# Fitting a helical minibinder to the resolvase RecU

The target is RecU from Mycoplasmopsis pulmonis, an enzyme that cuts the four-way DNA structures called Holliday junctions. The site considered here combines a helix near its amino terminus, a neighbouring acidic patch and a hydrophobic loop.

Target sequence: MIKKNRGMFLEKVINQSIDFYNLNDLALFEKKATPKVSKTSGVIIHKKSTVDYIGIYQGIFIAFEAKSFSGKNFSLSNIKNHQHEYLEKINKHKGLGFYFFFHEDEEKFYLMESKKLNNLTKKSISIEQIKKNALQIELSFPGIVDFLPWVKSLINN

Starting minibinder, 64 residues: MPRKTLEELQAEYEEIRRAAEREHDREWDARGDPDPAERREARFRLLNRLLDPWGEAYRAWQAQ

Structure prediction before any mutation:
């Protein structure tokens, strides 16, 4: 049985949020296309994906990866090395890389700079550790998570 | 002909959302021995459904 409603909620929220920004000329964001080969022949090519979303806001290049999870821990195996490395390269070049977490049990969103994962030595990060290192943020009218004020606070500091 | 302010529109749709969530919770709280996975799936079905009216209302207001 496919559980579409749970798996698509975060993507729908983010897509509405970036559409809101694009439509109102507040920023320019897009969901990146992933050049992956389908499973038609049973051949899977893993490379070429960077991150889910990129954009520009007030001259700053922004990239983020969206992750939904449930339970007490988020497994870091759900973040591919090249995804994290891309976000860190963005940070190195004065951009902003982050993770957009959705914790299904709480129905809450967390925005966490990707650099916060660089100090972890374990295979997972707990929801408690995410709360200590991230901004908790709510869904708001008109059906978005308004993440640009948080981004602005980071680039102005 | 006066039109709703953005603040009035926001308050109306927040109340619509809260009312739908209260009704959803009432229905599921009243069920005997609900499967937690079924309740969770129904919850996300509601959340996905509630996103569309907000965006539609805002775009209609903006186009006036």

All structures and binding effects described here come from computation, not from measurement.

The binder's second helix makes most of the contacts, running from target Asp105 and Glu107, past Phe9, to Phe20 and Asn24. Both binder helices meet the target loop spanning Leu139 to Gly143. Each variant is made from, and compared with, the best design so far, called the template. Changes always refer to the binder.

## The hydrophobic loop and the acidic patch

The first variant combines p.Leu9Ile and p.Arg43Trp. Leu9, in the first helix, rests against target Phe141, while Arg43, in the second, forms a salt bridge with target Glu107. The variant is predicted to perform far worse than the template, and no reliable bound arrangement emerges. Tryptophan cannot preserve the charge pair, and β-branched isoleucine suits a helix less well than leucine, so either change could be responsible.

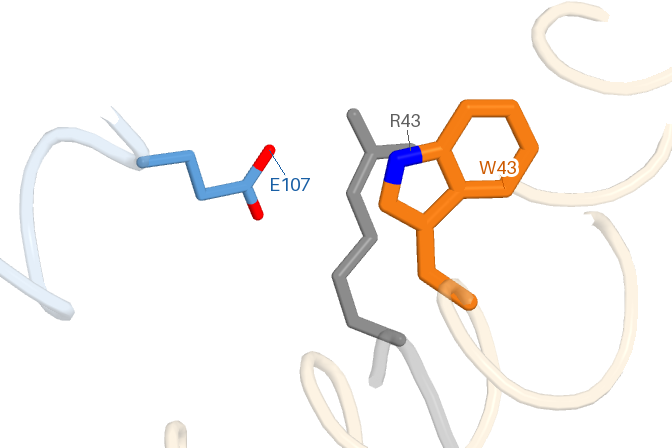
The p.Arg43Trp change near target Glu107, with the variant laid onto the template's pose, the old side chain gray, the new one orange and the target residue blue. Here and below, any dashes link polar atoms that lie close in one sampled model; some don't hold up in repeat predictions, and the text doesn't count them.

The change p.Leu6Tyr enlarges a first-helix residue that only grazes target Phe141. Think of it as a neutral change for predicted binding. Tyr6 does settle against Phe141, but extra contact with an already well-attended ring apparently adds little, and the template keeps leucine.

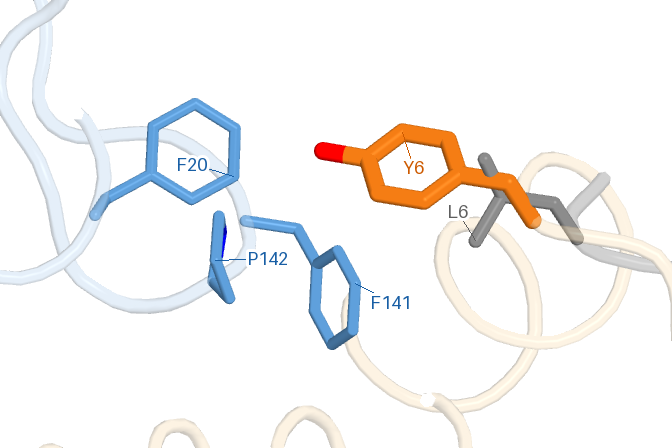
The p.Leu6Tyr change with target Phe20, Phe141 and Pro142.

Next, p.Arg43Tyr is paired with p.Phe44Trp. Beside the bridge from Arg43 to target Glu107, Phe44 sits among target Asn5, Arg6, Phe9, Phe102 and Glu104. With both changes in place, modelled binding is much weaker than for the template, and the binder cannot be placed with confidence. The missing charge, an oversized ring in a snug site, or both may be the cause.

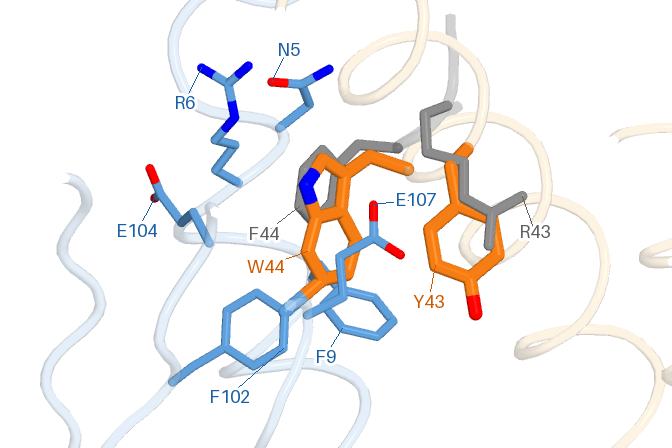
The p.Arg43Tyr and p.Phe44Trp changes with target residues including Phe9, Phe102 and Glu107.

## The central contacts and the loop

The change p.Asn48Asp alters the middle of the second helix, where Asn48 hydrogen-bonds to the backbone of target Asn5, lies against Phe9 and makes a backbone hydrogen bond to Lys12. The variant is expected to associate less readily than the template, and its position on the target is uncertain. Aspartate has nearly the same shape but lacks the amide donor, which a backbone carbonyl on the target probably needs.

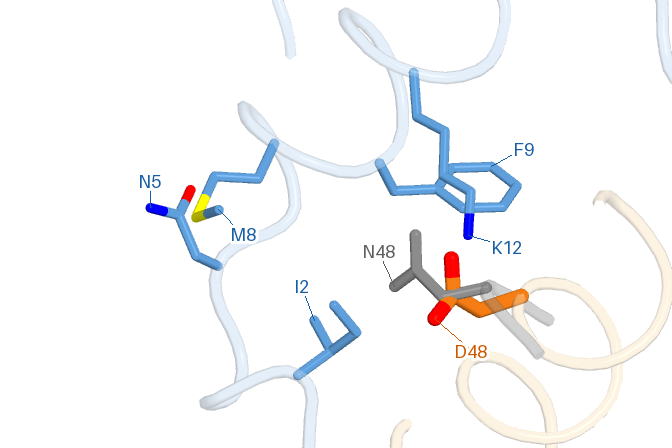
The p.Asn48Asp change with target residues including Asn5, Phe9 and Lys12.

In the first helix, p.Tyr13Pro replaces a ring that leans on target Phe141. The variant is computed to perform worse than the template. Pro13 scarcely reaches Phe141, and although binder Ala57 now meets that ring, Leu9 leaves it and Gln62 loses its hydrogen bond to target Asn24. Proline, which has no backbone NH, probably distorts the helix as well as removing aromatic packing.

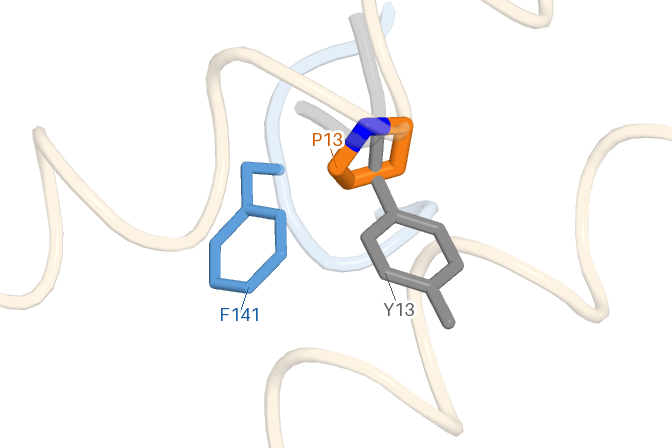
The p.Tyr13Pro change beside target Phe141.

The changes p.Trp54Met and p.Gly55Ala come together in the second helix. Trp54 covers the target loop from Ser140 to Gly143, while Gly55 just brushes Pro142. Think of the pair as an upgrade to predicted binding, and both changes enter the template. Met54 keeps contact with target Phe141, Pro142 and Gly143, and Ala55 lightly touches Gln16 and Pro142. Binder Tyr58 gains packing against target Asn24, while Asn48 loses its backbone bond to Lys12. Flexible methionine may fit the loop better, and alanine may steady the helix, but their contributions cannot be separated.

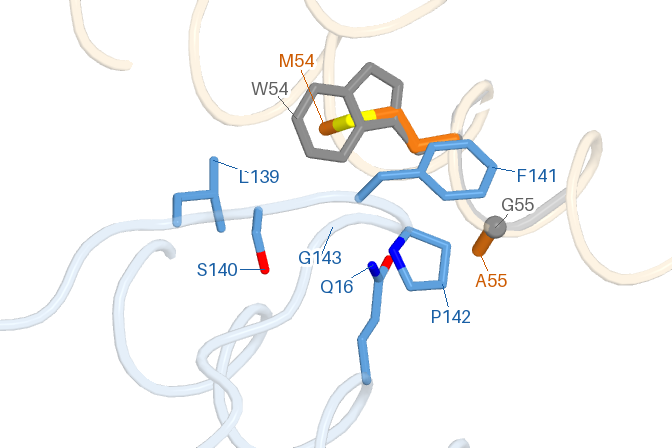
The p.Trp54Met and p.Gly55Ala changes with target Gln16 and the loop from Leu139 to Gly143.

The next variant carries p.Arg43Trp and p.Met54Glu, altering both the partner of target Glu107 and the methionine on the loop. With these in place, computed binding is far weaker than for the template. Trp43 touches and hydrogen-bonds to Glu107, and Glu54 keeps the loop contacts while bonding to the backbone of target Gly143. Binder Arg40 leaves target Arg6, and Phe44 leaves Asn5. The new hydrogen bonds probably cannot repay a lost salt bridge together with the cost of stripping water from a carboxylate.

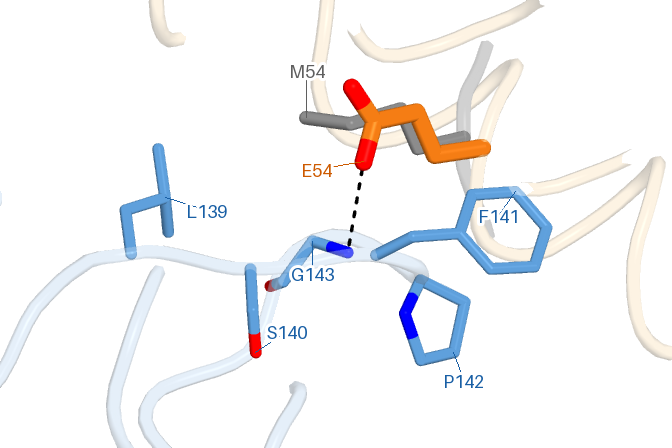
The p.Met54Glu change against target Leu139 to Gly143.

## The rim and the hydrophobic core

The change p.Glu38Met lies early in the second helix, where Glu38 has no lasting contact with the target. The variant is predicted to associate less readily than the template. Met38 finds no steady partner either. Binder Arg40, Phe44 and Arg45 lose packing against target Arg6 or Asn5, although Leu51 gains a backbone bond to target Gln16. An indirect effect is plausible, since glutamate favors the beginning of a helix.

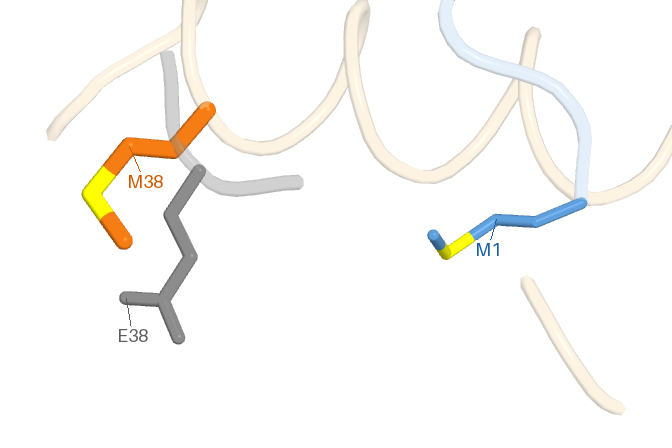
The p.Glu38Met change with target Met1.

Now p.Met54Ile accompanies p.Tyr58Phe. Met54 lies on the loop, and Tyr58, a turn further along, contacts target Phe20, Phe141, Pro142 and Asn24, hydrogen-bonding to the last. In the model, this variant performs worse than the template. Ile54 no longer reaches target Gly143, and Phe58 keeps its hydrophobic neighbours but loses Asn24. The shorter side chain and the missing hydroxyl are both possible causes.

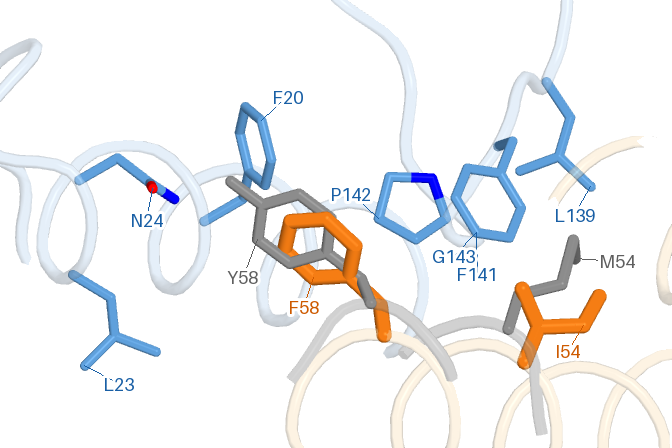
The p.Met54Ile and p.Tyr58Phe changes with target residues including Phe20, Asn24, Phe141 and Gly143.

The change p.Glu14Gln removes a charge from a first-helix residue at the fringe of target Phe141. Think of it as a downgrade to expected binding. Gln14 makes no persistent contact with the target, and the contacts do not explain the result.

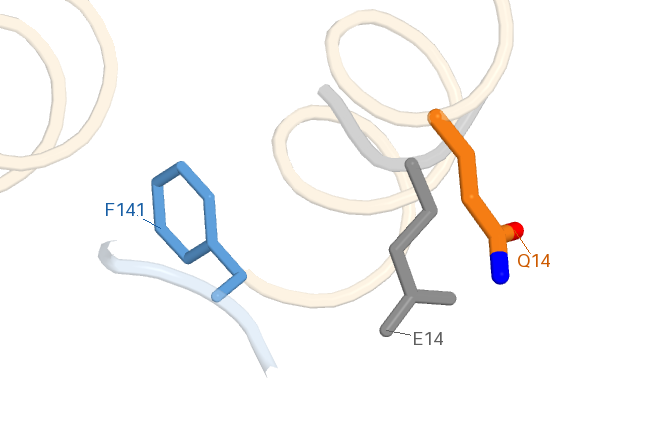
The p.Glu14Gln change near target Phe141.

At the centre of the interface, p.Leu51Phe replaces a leucine surrounded by target Phe9, Lys12, Val13, Leu139 and Gly143. With it in place, predicted binding is much weaker than for the template. Phe51 keeps those neighbours and adds target Gln16. Elsewhere, binder Arg40 loses its salt bridge to target Asp105, Glu21 approaches the like-charged target Glu138, and Arg17 bonds to the backbone of target Leu139. The ring may be too bulky for the pocket, shifting the whole binder.

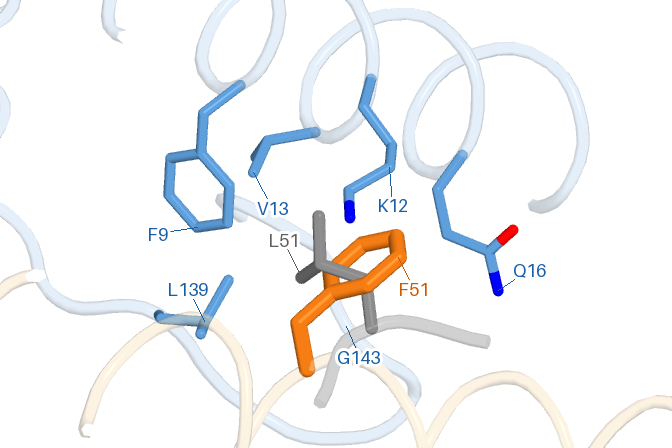
The p.Leu51Phe change among target Phe9, Lys12, Val13, Gln16, Leu139 and Gly143.

## The ends and flanks of the site

The change p.Glu41Pro falls in the second helix, where the template's Glu41 lies against target Lys3. The variant is computed to associate far less readily than the template, and it yields no dependable model of the complex. Proline probably disrupts the stretch of helix that presents binder Arg40, Arg43 and Phe44.

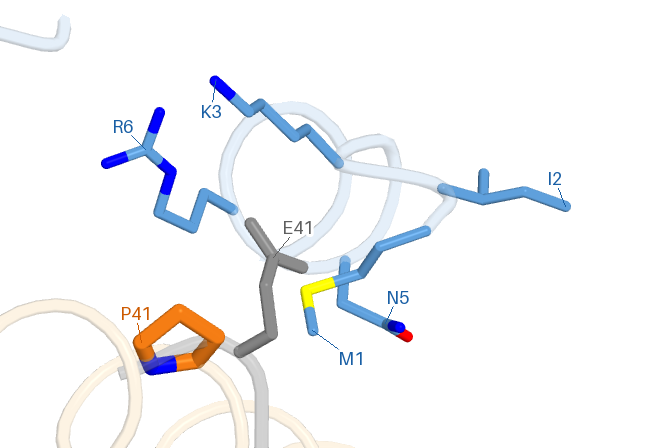
The p.Glu41Pro variant laid onto the template's pose, with target Met1, Ile2, Lys3, Asn5 and Arg6.

Next, p.Glu14Gln is combined with p.Ala37Ser. Glu14 only skims target Phe141, and Ala37, early in the second helix, has no regular partner on the target. The variant is predicted to perform far worse than the template. Neither new residue holds a contact, while binder Arg45 and Tyr58 lose packing on target Asn5 and Asn24, respectively. The drop exceeds that for p.Glu14Gln alone, suggesting that serine adds a cost here, perhaps through its lower helix propensity.

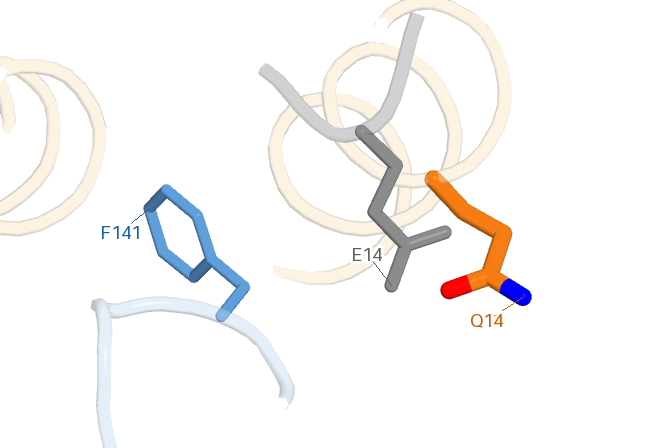
The p.Glu14Gln change in the paired variant, with target Phe141.

The changes p.Ala37Glu and p.Gln62Arg lie at opposite ends of the second helix. Ala37 makes no steady contact, and Gln62 hydrogen-bonds to target Asn24. Think of this pair as an upgrade to modelled binding, and both are carried forward. Glu37 reaches target Ile2 and forms a salt bridge with Arg6, while binder Glu41 gains a bond to the backbone of target Lys3. Arg62 keeps the Asn24 bond, rests on target Leu23 and bonds to its backbone. Longer side chains appear to secure both ends, although either change could supply most of the gain.

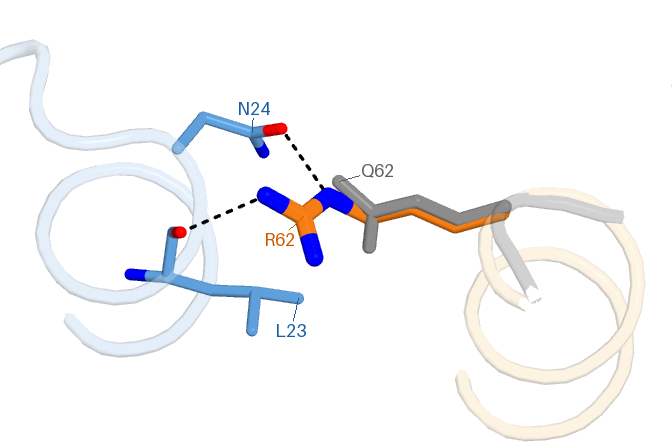
The p.Gln62Arg change with target Leu23 and Asn24.

## The loop and the aromatic patches

In the first helix, p.Arg17Trp replaces an arginine in glancing contact with target Leu139. With it in place, predicted binding is stronger than for the template, and the change is kept. Trp17 packs against Leu139, while binder Leu47 and Tyr58 give up contact with target Glu107 and Phe141, respectively. A broad indole ring probably covers this nonpolar side chain better than charged arginine can.

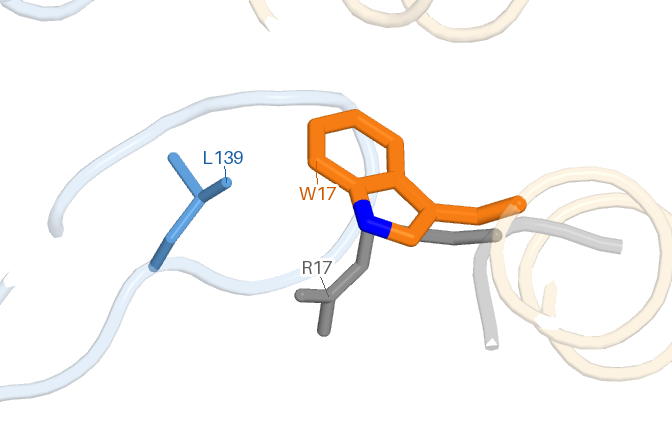
The p.Arg17Trp change beside target Leu139.

Another variant joins p.Phe44Asp with p.Met54Leu. In the template, Phe44 nestles among target Asn5, Arg6, Phe9, Phe102, Glu104 and Glu107, and Met54 spans Phe141 to Gly143. The variant is expected to associate far less readily than the template, and no trustworthy placement is found. Trading a buried ring for a carboxylate near target glutamates is a plausible cause, but a contribution from Leu54 cannot be excluded.

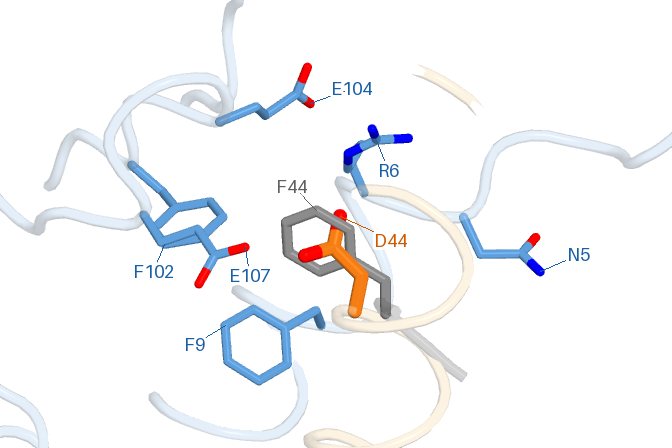
The p.Phe44Asp change with target residues including Phe9, Phe102, Glu104 and Glu107.

The change p.Tyr58Leu replaces a ring that now touches target Phe20, Leu23 and Pro142 and hydrogen-bonds to Asn24. The variant is computed to perform far worse than the template. Leu58 contacts target Phe20, Phe141 and Pro142 but loses Leu23 and Asn24. Hydrophobicity alone seems insufficient here, since tyrosine also offers reach and a polar tip.

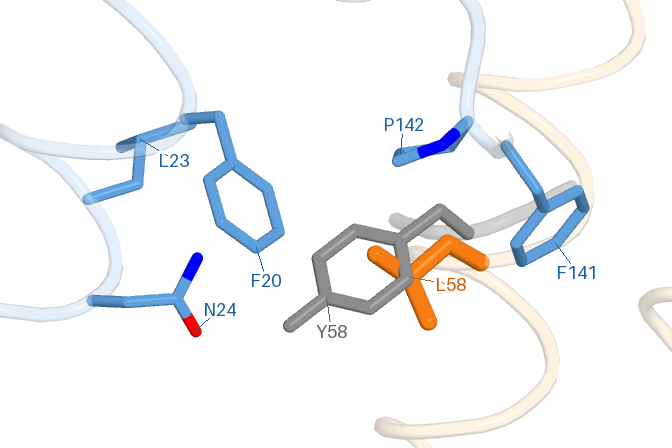
The p.Tyr58Leu change with target Phe20, Leu23, Asn24, Phe141 and Pro142.

## The whole interface

The best design carries p.Arg17Trp, p.Ala37Glu, p.Trp54Met, p.Gly55Ala and p.Gln62Arg. It is predicted to bind far better than the starting design, and its interface is modelled with confidence.

Final sequence: MPRKTLEELQAEYEEIWRAAEREHDREWDARGDPDPEERREARFRLLNRLLDPMAEAYRAWRAQ

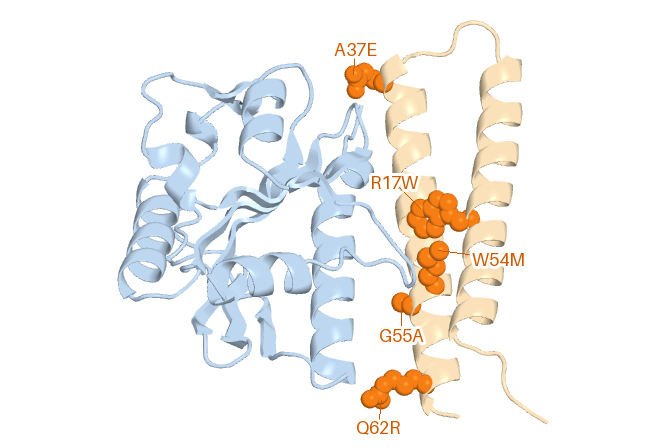
The final complex, with the target pale blue, the binder pale orange and side chains that differ from the start as orange spheres.

The predictions favor a closely fitted hydrophobic stripe along the binder's second helix. Phe44 sits by target Phe9 and Phe102, Leu51 fills the space between target helix and loop, and Tyr58 reaches target Phe20 and Asn24. Met54, favored together with Ala55, lies on the loop. From the first helix, Leu9, Gln10 and Tyr13 surround target Phe141, and tryptophan at position 17 covers target Leu139.

Around this stripe, the favored design supplies complementary polar groups. Binder Glu37 and Glu41 pair with target Arg6, Arg40 with Asp105, Arg43 with Glu107, and Asp52 with Lys12. The amide of Asn48 bonds to the target backbone at Asn5, and Arg62 reaches target Leu23 and Asn24. Most of these polar roles rest on modelled contacts or paired changes, so their individual worth is uncertain.

The predictions argue against proline within either helix, an aromatic ring at position 51, leucine at 58 and aspartate at 48. Less directly, they discourage acidic residues at 44 or 54 and aromatic replacements for Arg43. They also favor keeping Glu14 and Glu38, which appear to matter despite having little or no contact with the target.